The binder covered a largely helical surface of a DUF4390 domain-containing protein, where a stretch of aromatic and aliphatic side chains was bordered by acidic residues and short loops.

Target sequence: MARVLLRHAIVLSLALPAGLTAQSPTLTVTLQTTTPRVRSTGLLADGKFVGLMRSGFPLRLHYRLELWKVRRSWFDQFVREVSWDVVARNDPLADDFVLLRPGGGRSLTRYATPEELAAALEIPYTVTVRPEASGAGSGRYYFVARLEVTTLNDTDLRELSSWLSGDVGPAVSGEGNFGAALARGAQRVLVRLAGLPRLQLEARSPTIRIDGR

Starting binder sequence: MSDYKKLSKRLIKRIKNLLELFGNDDFKEDIVELVKDVLSDDDFRENPKKALKKAIKKILKRAKERKIKLSKEQINMIAYPFFRFFKELEEEKE

Structure prediction before any mutation:
């Protein structure tokens, strides 16, 4: 079963129409009956995140999946949310990539090339959130997935800011200094002030109807 | 290979990769040599916060001497590999 990715590559050789390029990152949410599957593609395509990982910056993928219920004459109802993190990093001495995924006991996998890492990042995540099990009753539901990709973690940013505060901090950050931004604790502000690339994607599933009972 | 030596090689490779990402090859050799000098200083490994500040100040001084303009973002990105070096060194000693 883990060999599905290899067989996908073989099939690709038979389909030479004007192909989709994976140059733009995309996020999709599909449904297997009522169970959502979240997939991202093209995250590493422009090479910038790979270059940053090779420079010692971890790549953090923060996924959020929201379940919503449609209401006829009112705002849609937020039902529940699930989130998870995927972390990728590079070891330049071993010349490989390490991917940490959520799971029992936190799954760790190594990949020799950025292409293999990219393929692993494109494997859909099946999320065990079903509208019929939510307690919100019959009606129409949809999922919204959000992905935020950053290249620093919050703990490192806070500690680095502490180390640089004082006589070096203003020179390093200028007017919107790195240390002051980290003291306020706003992750989006911290990433922007550090000047590191950041990616945000959003996608919706089809709306599905859950029959009463 | 000793933990300090191994981690020093990792830091140097990370800095080289970062400077290649910046596209400033002339400054790369200057910074790599400065990093090697800093890593050979015994005081550097004993106080990580002071050592990081000292390393960044030296990099800024060298850039000014060479009339090389580093953006604030580039300076922040250079500080991170040094921070990781010290964190990894602490983890190895525990």
């Amino acid at each position: 079963m883990a060999r599905v990715l290899l067989r996908h590559a073989i099939v690709l050789s038979l389909a030479l129409p004007a192909g989709l390029t994976a140059q733009s990152p995309t996020l999709t949410v599909t449904l297997q009956t009522t169970t959502p599957r979240v997939r991202s593609t093209g995250l590493l395509a422009d090479g910038k995140f790979v270059g940053l990982m090779r420079s010692g910056f971890p790549l953090r993928l923060h996924y959020r999946l929201e379940l919503w219920k449609v209401r006829r004459s009112w705002f849609d109802q937020f039902v529940r949310e699930v989130s998870w993190d995927v972390v990728a990093r590079n070891d330049p001495l071993a010349d490989d990539f390490v991917l940490l995924r959520p799971g029992g006991g936190r799954s760790l996998t190594r990949y020799a090339t950025p292409e293999e890492l990219a393929a692993a990042l494109e494997i859909p995540y099946t999320v065990t959130v079903r509208p019929e099990a939510s307690g919100a009753g019959s009606g129409r539901y949809y999922f919204v997935a959000r992905l935020e990709v950053t290249t620093l973690n919050d703990t490192d940013l806070r500690e680095l800011s502490s180390w640089l505060s004082g006589d070096v901090g203003p020179a390093v950050s200028g007017e919107g200094n790195f240390g002051a931004a980290l003291a306020r604790g706003a992750q989006r502000v911290l990433v922007r002030l550090a000047g590191l690339p950041r990616l945000q994607l959003e996608a919706r599933s089809p709306t599905i109807r859950i029959d009463g009972r | 290979m000793s933990d300090y030596k191994k981690l020093s090689k990792r830091l140097i490779k990370r800095i080289k990769n970062l400077l290649e990402l910046f596209g400033n090859d002339d400054f790369k050799e200057d910074i790599v040599e400065l990093v090697k000098d800093v890593l050979s200083d015994d005081d550097f490994r004993e106080n990580p916060k002071k050592a990081l500040k000292k390393a960044i100040k030296k990099i800024l001084k060298r850039a000014k001497e060479r009339k090389i303009k580093l953006s604030k973002e580039q300076i922040n990105m250079i500080a991170y590999p040094f921070f990781r070096f010290f964190k990894e060194l602490e983890e190895e000693k525990e």

All structures and binding effects described here were predicted by computation, and none was measured experimentally.

The 94-residue minibinder initially met the target with three helices. Helix 1 ran along target G51 to G56 and the loop carrying target P92 and L93. Helix 4 lay against target W163, L164 and V168. Helix 5 covered target F57, L152 and L160 and formed salt bridges with target D156 and E159. Each variant was built from and compared with the working design, the best one up to that point.

## Variant 1: L60R, R84Y

The predicted verdict on L60R with R84Y was strongly detrimental. Binder L60 had only grazed target A171, while R84 had formed a salt bridge with target D156. No reliable pose emerged. Tyrosine cannot replace that charge pairing, a plausible cost, but the two substitutions were not separated.

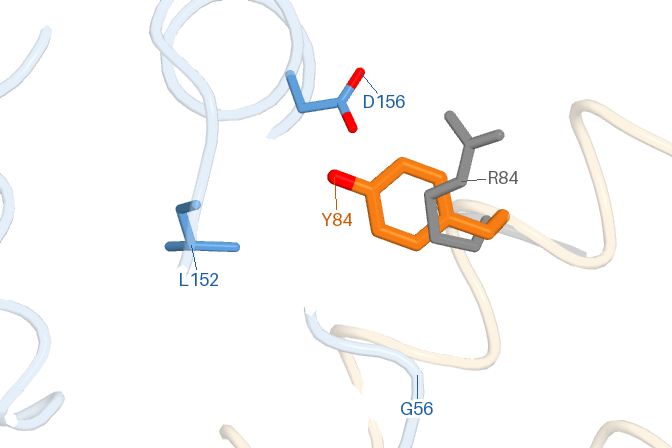
R84Y overlaid on the earlier pose near target G56, L152 and D156, with the old side chain gray, the new one orange and target residues blue. Each close-up shows one of several predicted models, with close polar atoms joined by dashes; the text counts only contacts that most of the models share.

## Variant 2: Y80R

In the Y80R variant, the modelled interaction with the target was greatly weakened. Binder Y80, on helix 5, had nestled among target F57, P58, L152 and L160 and hydrogen-bonded to target D156. The variant could not be placed with confidence, probably because this mostly nonpolar site accommodates a charged side chain poorly.

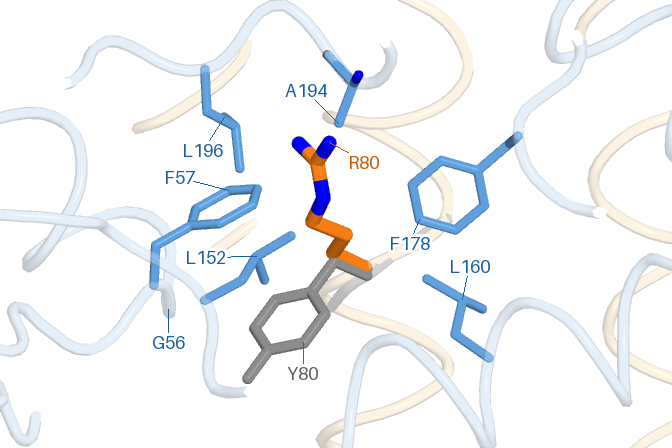
Y80R overlaid on the earlier pose, with target F57, L152, L160 and L196.

## Variant 3: L21I, P48R, K87R

With L21I, P48R and K87R, the binder was predicted to be looser than the working design. Binder L21 had touched target G51 and L52, P48 had rested on target W163, and K87 had paired with target E159. All three contacting helices changed at once, and without a dependable pose the cause remained open.

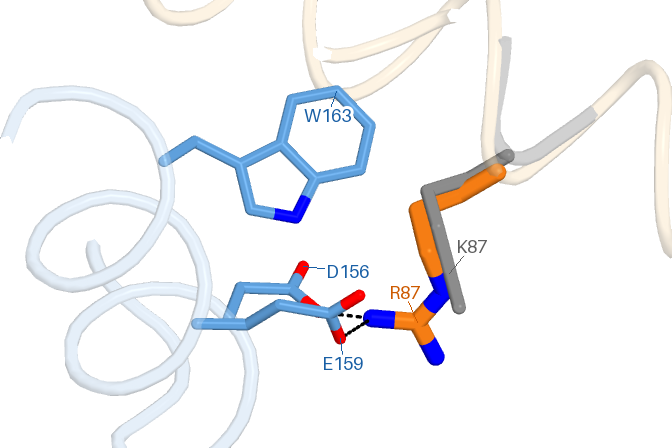
K87R beside target D156, E159 and W163.

## Variant 4: L18R, P48D, K57P

The combination of L18R, P48D and K57P was unfavorable for predicted binding. Binder L18 had contacted target S55, P48 had met target W163, and K57 had formed a salt bridge with target D167. The new pose was uncertain. A proline within helix 4 could have distorted it, though either new charge might also have contributed.

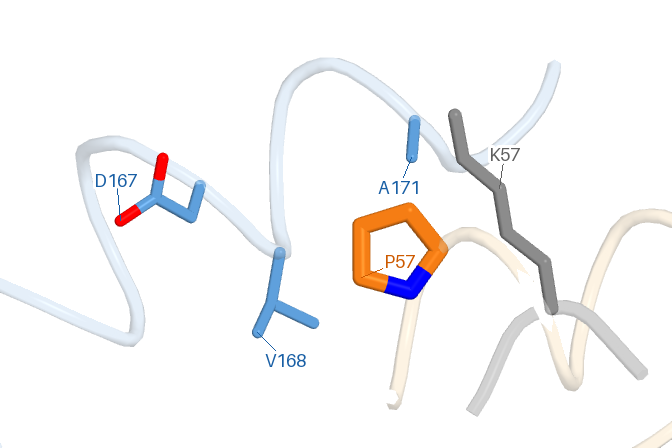
K57P beside target D167, V168 and A171.

## Variant 5: K72D, M77V

The K72D and M77V pair was computed to be detrimental. On helix 5, K72 had lain against target G174, and M77 against target F57 and L196. No trustworthy pose was obtained. Valine is shorter than methionine and less suited to a helix, but its effect could not be told from that of the charge reversal.

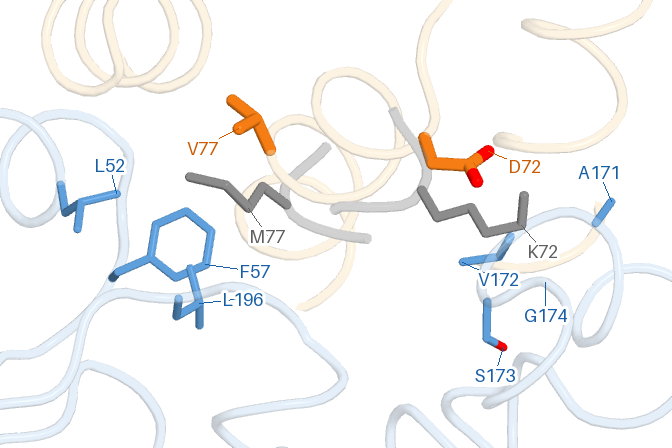
K72D and M77V overlaid on the earlier pose, with target F57, G174 and L196.

## Variant 6: N17K, L21M, K57L

In the variant carrying N17K, L21M and K57L, the predicted interaction was weakened. Binder N17 had hydrogen-bonded to the backbone of target R54, L21 had met target G51 and L52, and K57 had paired with target D167. Disturbing those polar contacts may have mattered, but the complex was too uncertain to show it.

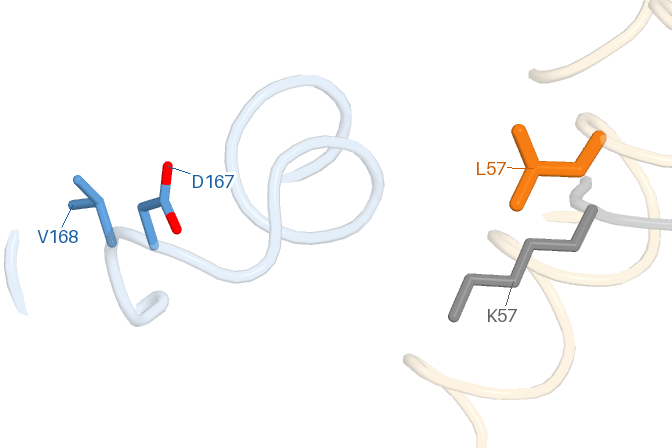
K57L beside target D167 and V168.

## Variant 7: P81V

P81V gave a binder expected to be tighter than the working design. Proline in helix 5 had only brushed target S55 and F57, whereas valine packed against the ring of target F57. Valine also restores a backbone amide hydrogen, which may have steadied the helix. Binder E73 lost contact with target A194, and Y80 with target G56 and P58. P81V was carried forward.

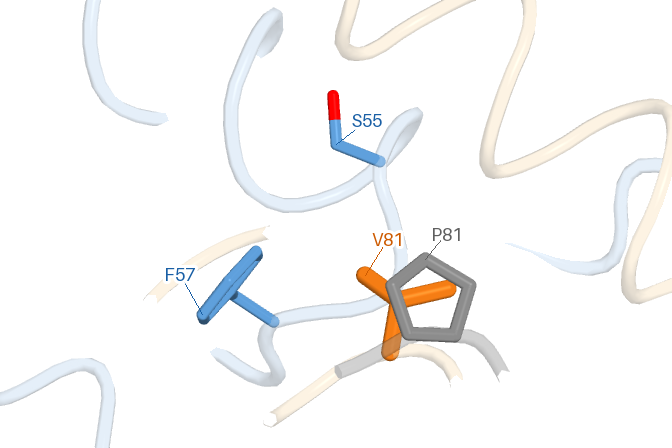
P81V beside target S55 and F57.

## Variant 8: R14Y, K57A

R14Y with K57A was favorable for modelled binding. On helix 1, R14 had touched target S55 and G56. Tyrosine kept both, added target R54 and P92, and hydrogen-bonded to the backbone of target N90. On helix 4, K57 had by then rested on target V168 and A171, while alanine merely skimmed target V172.

Elsewhere, binder L60 gained target F178, L21 lost target L52, and K53 lost a salt bridge with target D167. The tyrosine's reach across two target segments offered a likely explanation, although it was never tested alone. Both substitutions were kept.

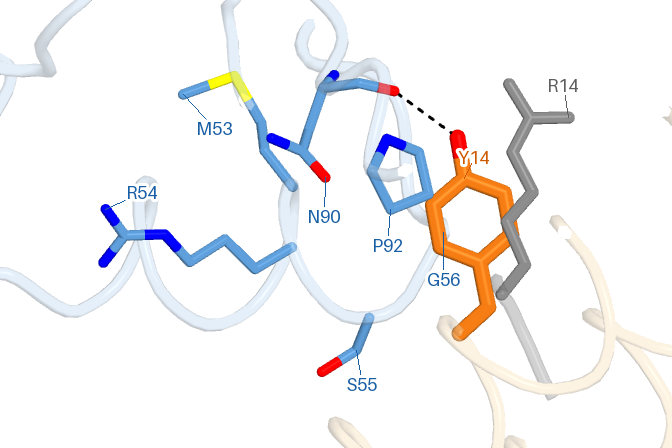
R14Y among target R54, S55, G56, N90 and P92.

## Variant 9: F86L, E90K

For F86L with E90K, the computed verdict was detrimental. Leucine still met target W163, as F86 had. Binder E90 had sat near the like-charged target E159, but lysine found no lasting partner, and binder K6 lost target L93. Giving up aromatic packing may have outweighed any relief from repulsion.

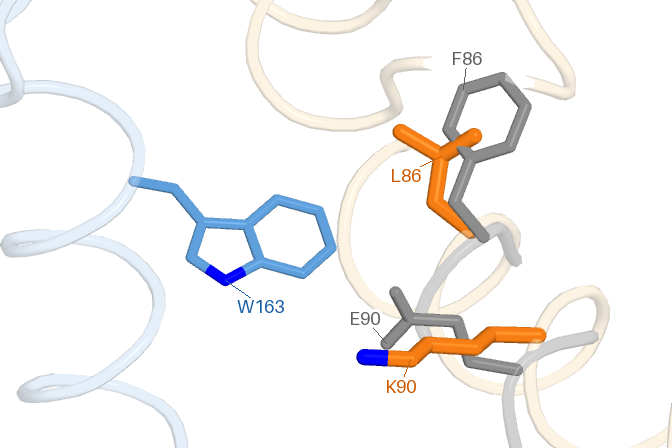
F86L and E90K with target W163.

## Variant 10: K54E

In the K54E variant, the predicted interaction was much weakened. Binder K54, on helix 4, had made no persistent contact with the target, yet the variant yielded no reliable pose. The contacts did not explain this result.

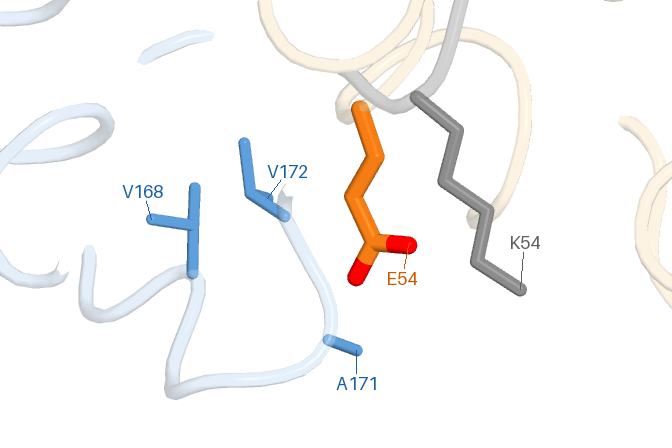
K54E overlaid on the earlier pose, with target V168, A171 and V172.

## Variant 11: K6Y, N17S, L21F

With K6Y, N17S and L21F, all on helix 1, the binder was modelled as far looser than the working design. Y6 retained target L93 and added a hydrogen bond to target D91. S17 kept the backbone hydrogen bond to target R54 but lost asparagine's packing there. F21 settled on target G51, which leucine had only grazed.

Binder K9 gained target L93, but K13 lost its hydrogen bond to target P92, N76 its packing with target L193, and K87 its packing with target E159. These scattered losses singled out no one substitution.

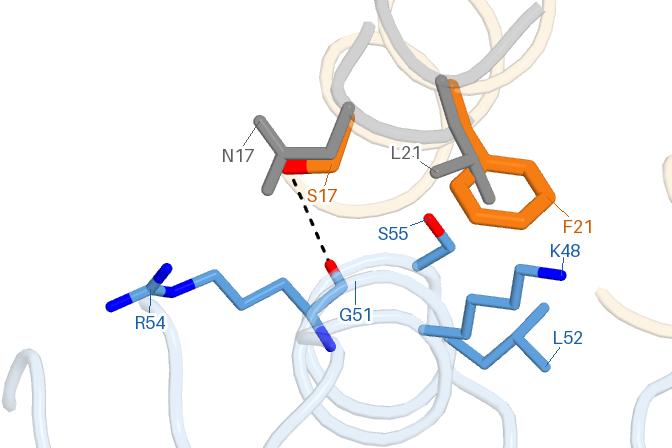
L21F and N17S near target G51, L52, R54 and S55.

## Variant 12: K6F, L52I, Y80Q

Together, K6F, L52I and Y80Q were highly unfavorable for predicted binding. F6 stayed on target L93, and binder I52 kept target W163 but lost target L164. Q80 touched target F57, L152 and L160 as tyrosine had, though a polar amide probably suited them less than a ring. Binder K53 gained a hydrogen bond to the backbone of target W163, while P48 lost that residue and K13 lost target L93.

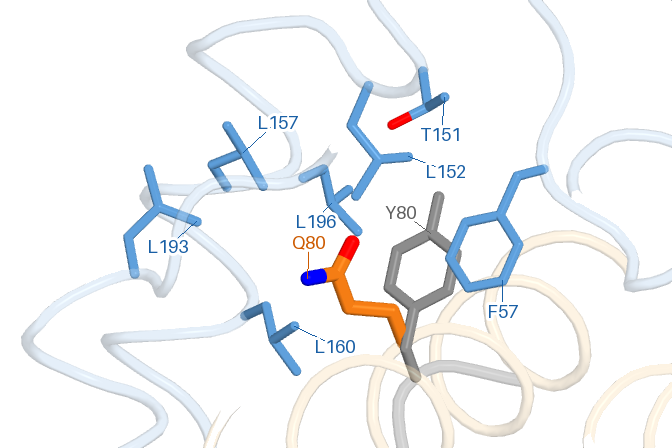
Y80Q among target F57, L152 and L160.

## Variant 13: R10Y, Y80F

The prediction for R10Y with Y80F was strongly detrimental. R10 had covered target P92 and L93, but tyrosine held only the proline. F80 retained target F57, L152 and L160. Binder K13 lost target L93, and R84 exchanged its salt bridge with target D156 for contact with target P58.

The Y80 hydroxyl may have helped organize the polar contacts around target D156. However, its own hydrogen bond there was not seen in every model, and R10Y could have shared the blame.

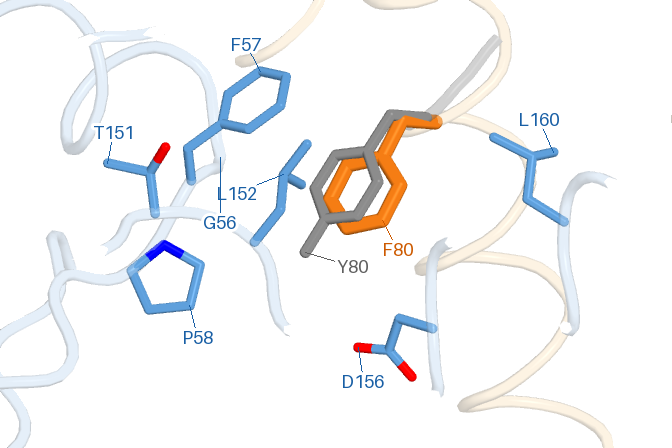
Y80F among target F57, P58, L152, D156 and L160.

## Variant 14: R10Q, L52M, K54E

In the R10Q, L52M and K54E variant, the computed interaction was weakened. Q10 preserved contact with target P92 and L93, M52 kept target W163 but lost target L164, and binder position 54 still had no steady partner. Binder K61 gained target F178, while K13 lost its hydrogen bond to target P92.

Both replacements of binder L52 had thus lost target L164, suggesting that leucine's shape fitted best. The setback was smaller than with K54E alone, for no evident reason.

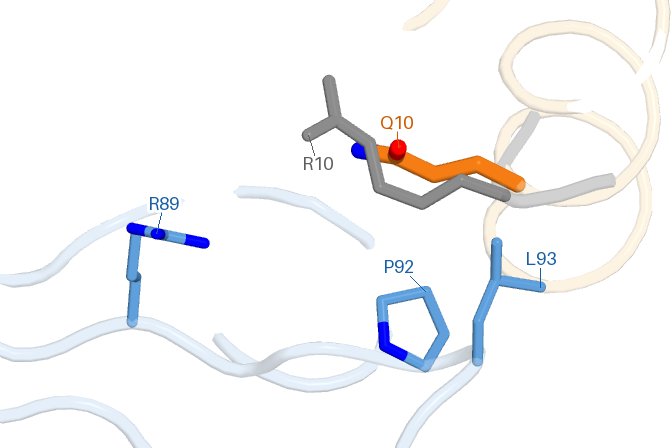
R10Q beside target R89, P92 and L93.

## Variant 15: K13I, L21F, N76L

K13I, L21F and N76L gave a binder predicted to be tighter than the working design. I13 stayed against target P92, giving up lysine's backbone hydrogen bond there and its contact with target L93. F21 packed against target G51 and L52, which leucine had touched only lightly. L76 met target V189 and L193 as asparagine had, now matching them with a nonpolar side chain. Binder K9 gained target L93 as R10 lost it, and I75 gained target F178.

Better hydrophobic matching was a plausible cause, but no substitution was isolated, and L21F had also appeared in the much poorer variant 11. All three were carried forward.

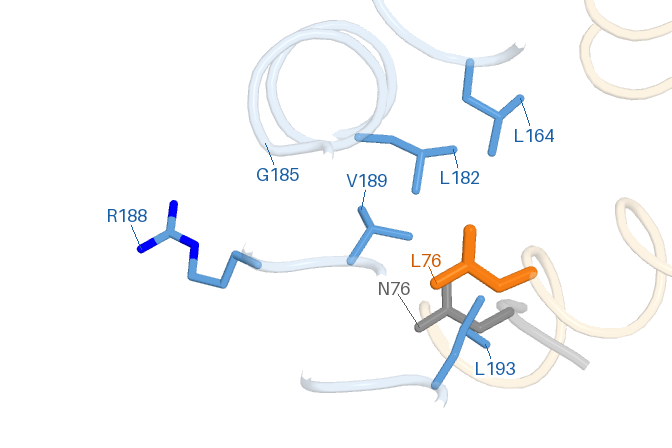
N76L among target L164, L182, V189 and L193.

## Variant 16: F86Y

F86Y was about neutral for modelled binding. Either ring on helix 5 lay against target W163, and the added hydroxyl found no partner, suggesting that the ring was the useful part. The working design kept phenylalanine.

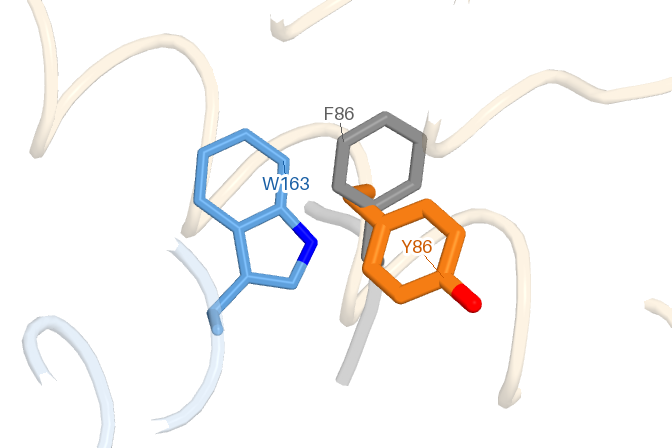
F86Y beside target W163.

## Variant 17: K61E

The predicted effect of K61E was inconsequential. Lysine on helix 4 had no stable target contact, and glutamate only brushed target A171, so this position seemed too peripheral for its charge to matter. The substitution was not kept.

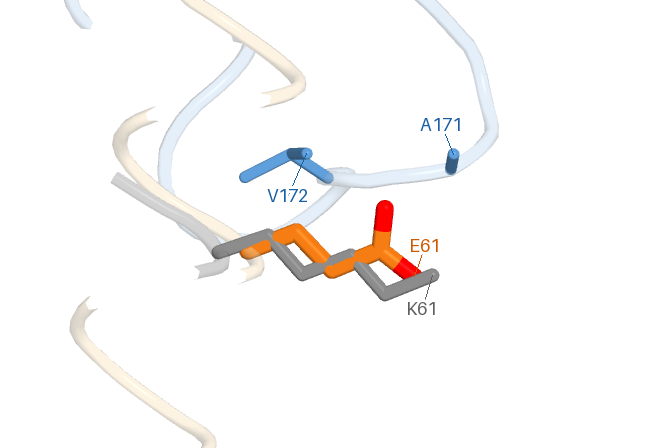
K61E near target A171 and V172.

## Variant 18: K49R

In the K49R variant, the modelled interaction was essentially preserved. Both side chains reached from helix 4 to target W163, and being long and positively charged, they probably served alike. Lysine was retained.

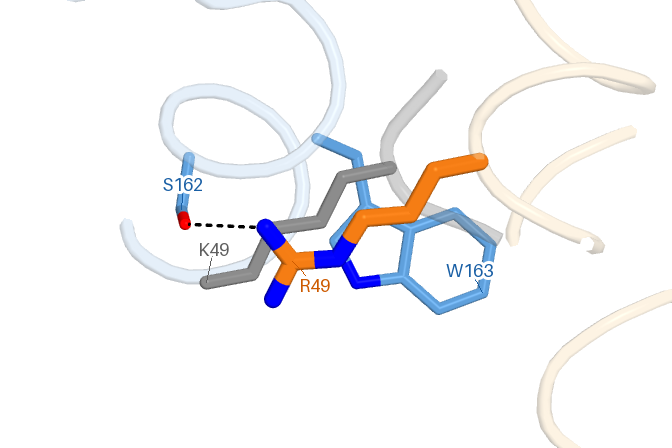
K49R beside target S162 and W163.

## The resulting design

The best design was variant 15, carrying K13I, R14Y, L21F, K57A, N76L and P81V. It was predicted to bind far better than the starting design, with a confidently modelled interface.

Final binder sequence: MSDYKKLSKRLIIYIKNLLEFFGNDDFKEDIVELVKDVLSDDDFRENPKKALKKAIAKILKRAKERKIKLSKEQILMIAYVFFRFFKELEEEKE

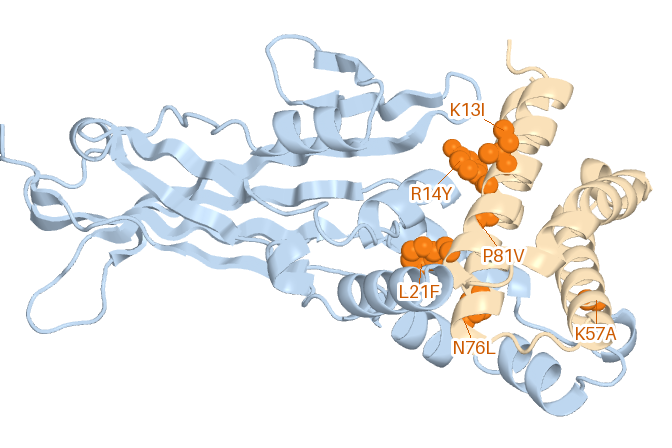
The whole final complex, with the target pale blue, the binder pale orange and side chains that differ from the start as orange spheres.

## What the predictions favored

On helix 5, the predictions favored a nonpolar face with charged edges. Tyrosine at binder position 80 packed against target F57, L152 and L160 and hydrogen-bonded to target D156. Binder M77 and V81 also covered target F57, and L76 met target V189 and L193. Positive side chains at binder positions 84 and 87 paired with target D156 and E159.

Target W163 was enclosed by binder P48, L52 and F83, with lysine or arginine at position 49 and phenylalanine or tyrosine at 86. On helix 1, the favored design placed I13 and Y14 on target P92 and F21 on target G51 and L52, while Y14 and N17 hydrogen-bonded to the target backbone.

The clearest things to avoid in the binder were arginine at 80, proline at 81 and, for unexplained reasons, glutamate at 54. Evidence from combined substitutions argued more tentatively against other replacements of Y80, reshaping L52, removing the ring at 86, or giving up the salt bridge from R84 to target D156.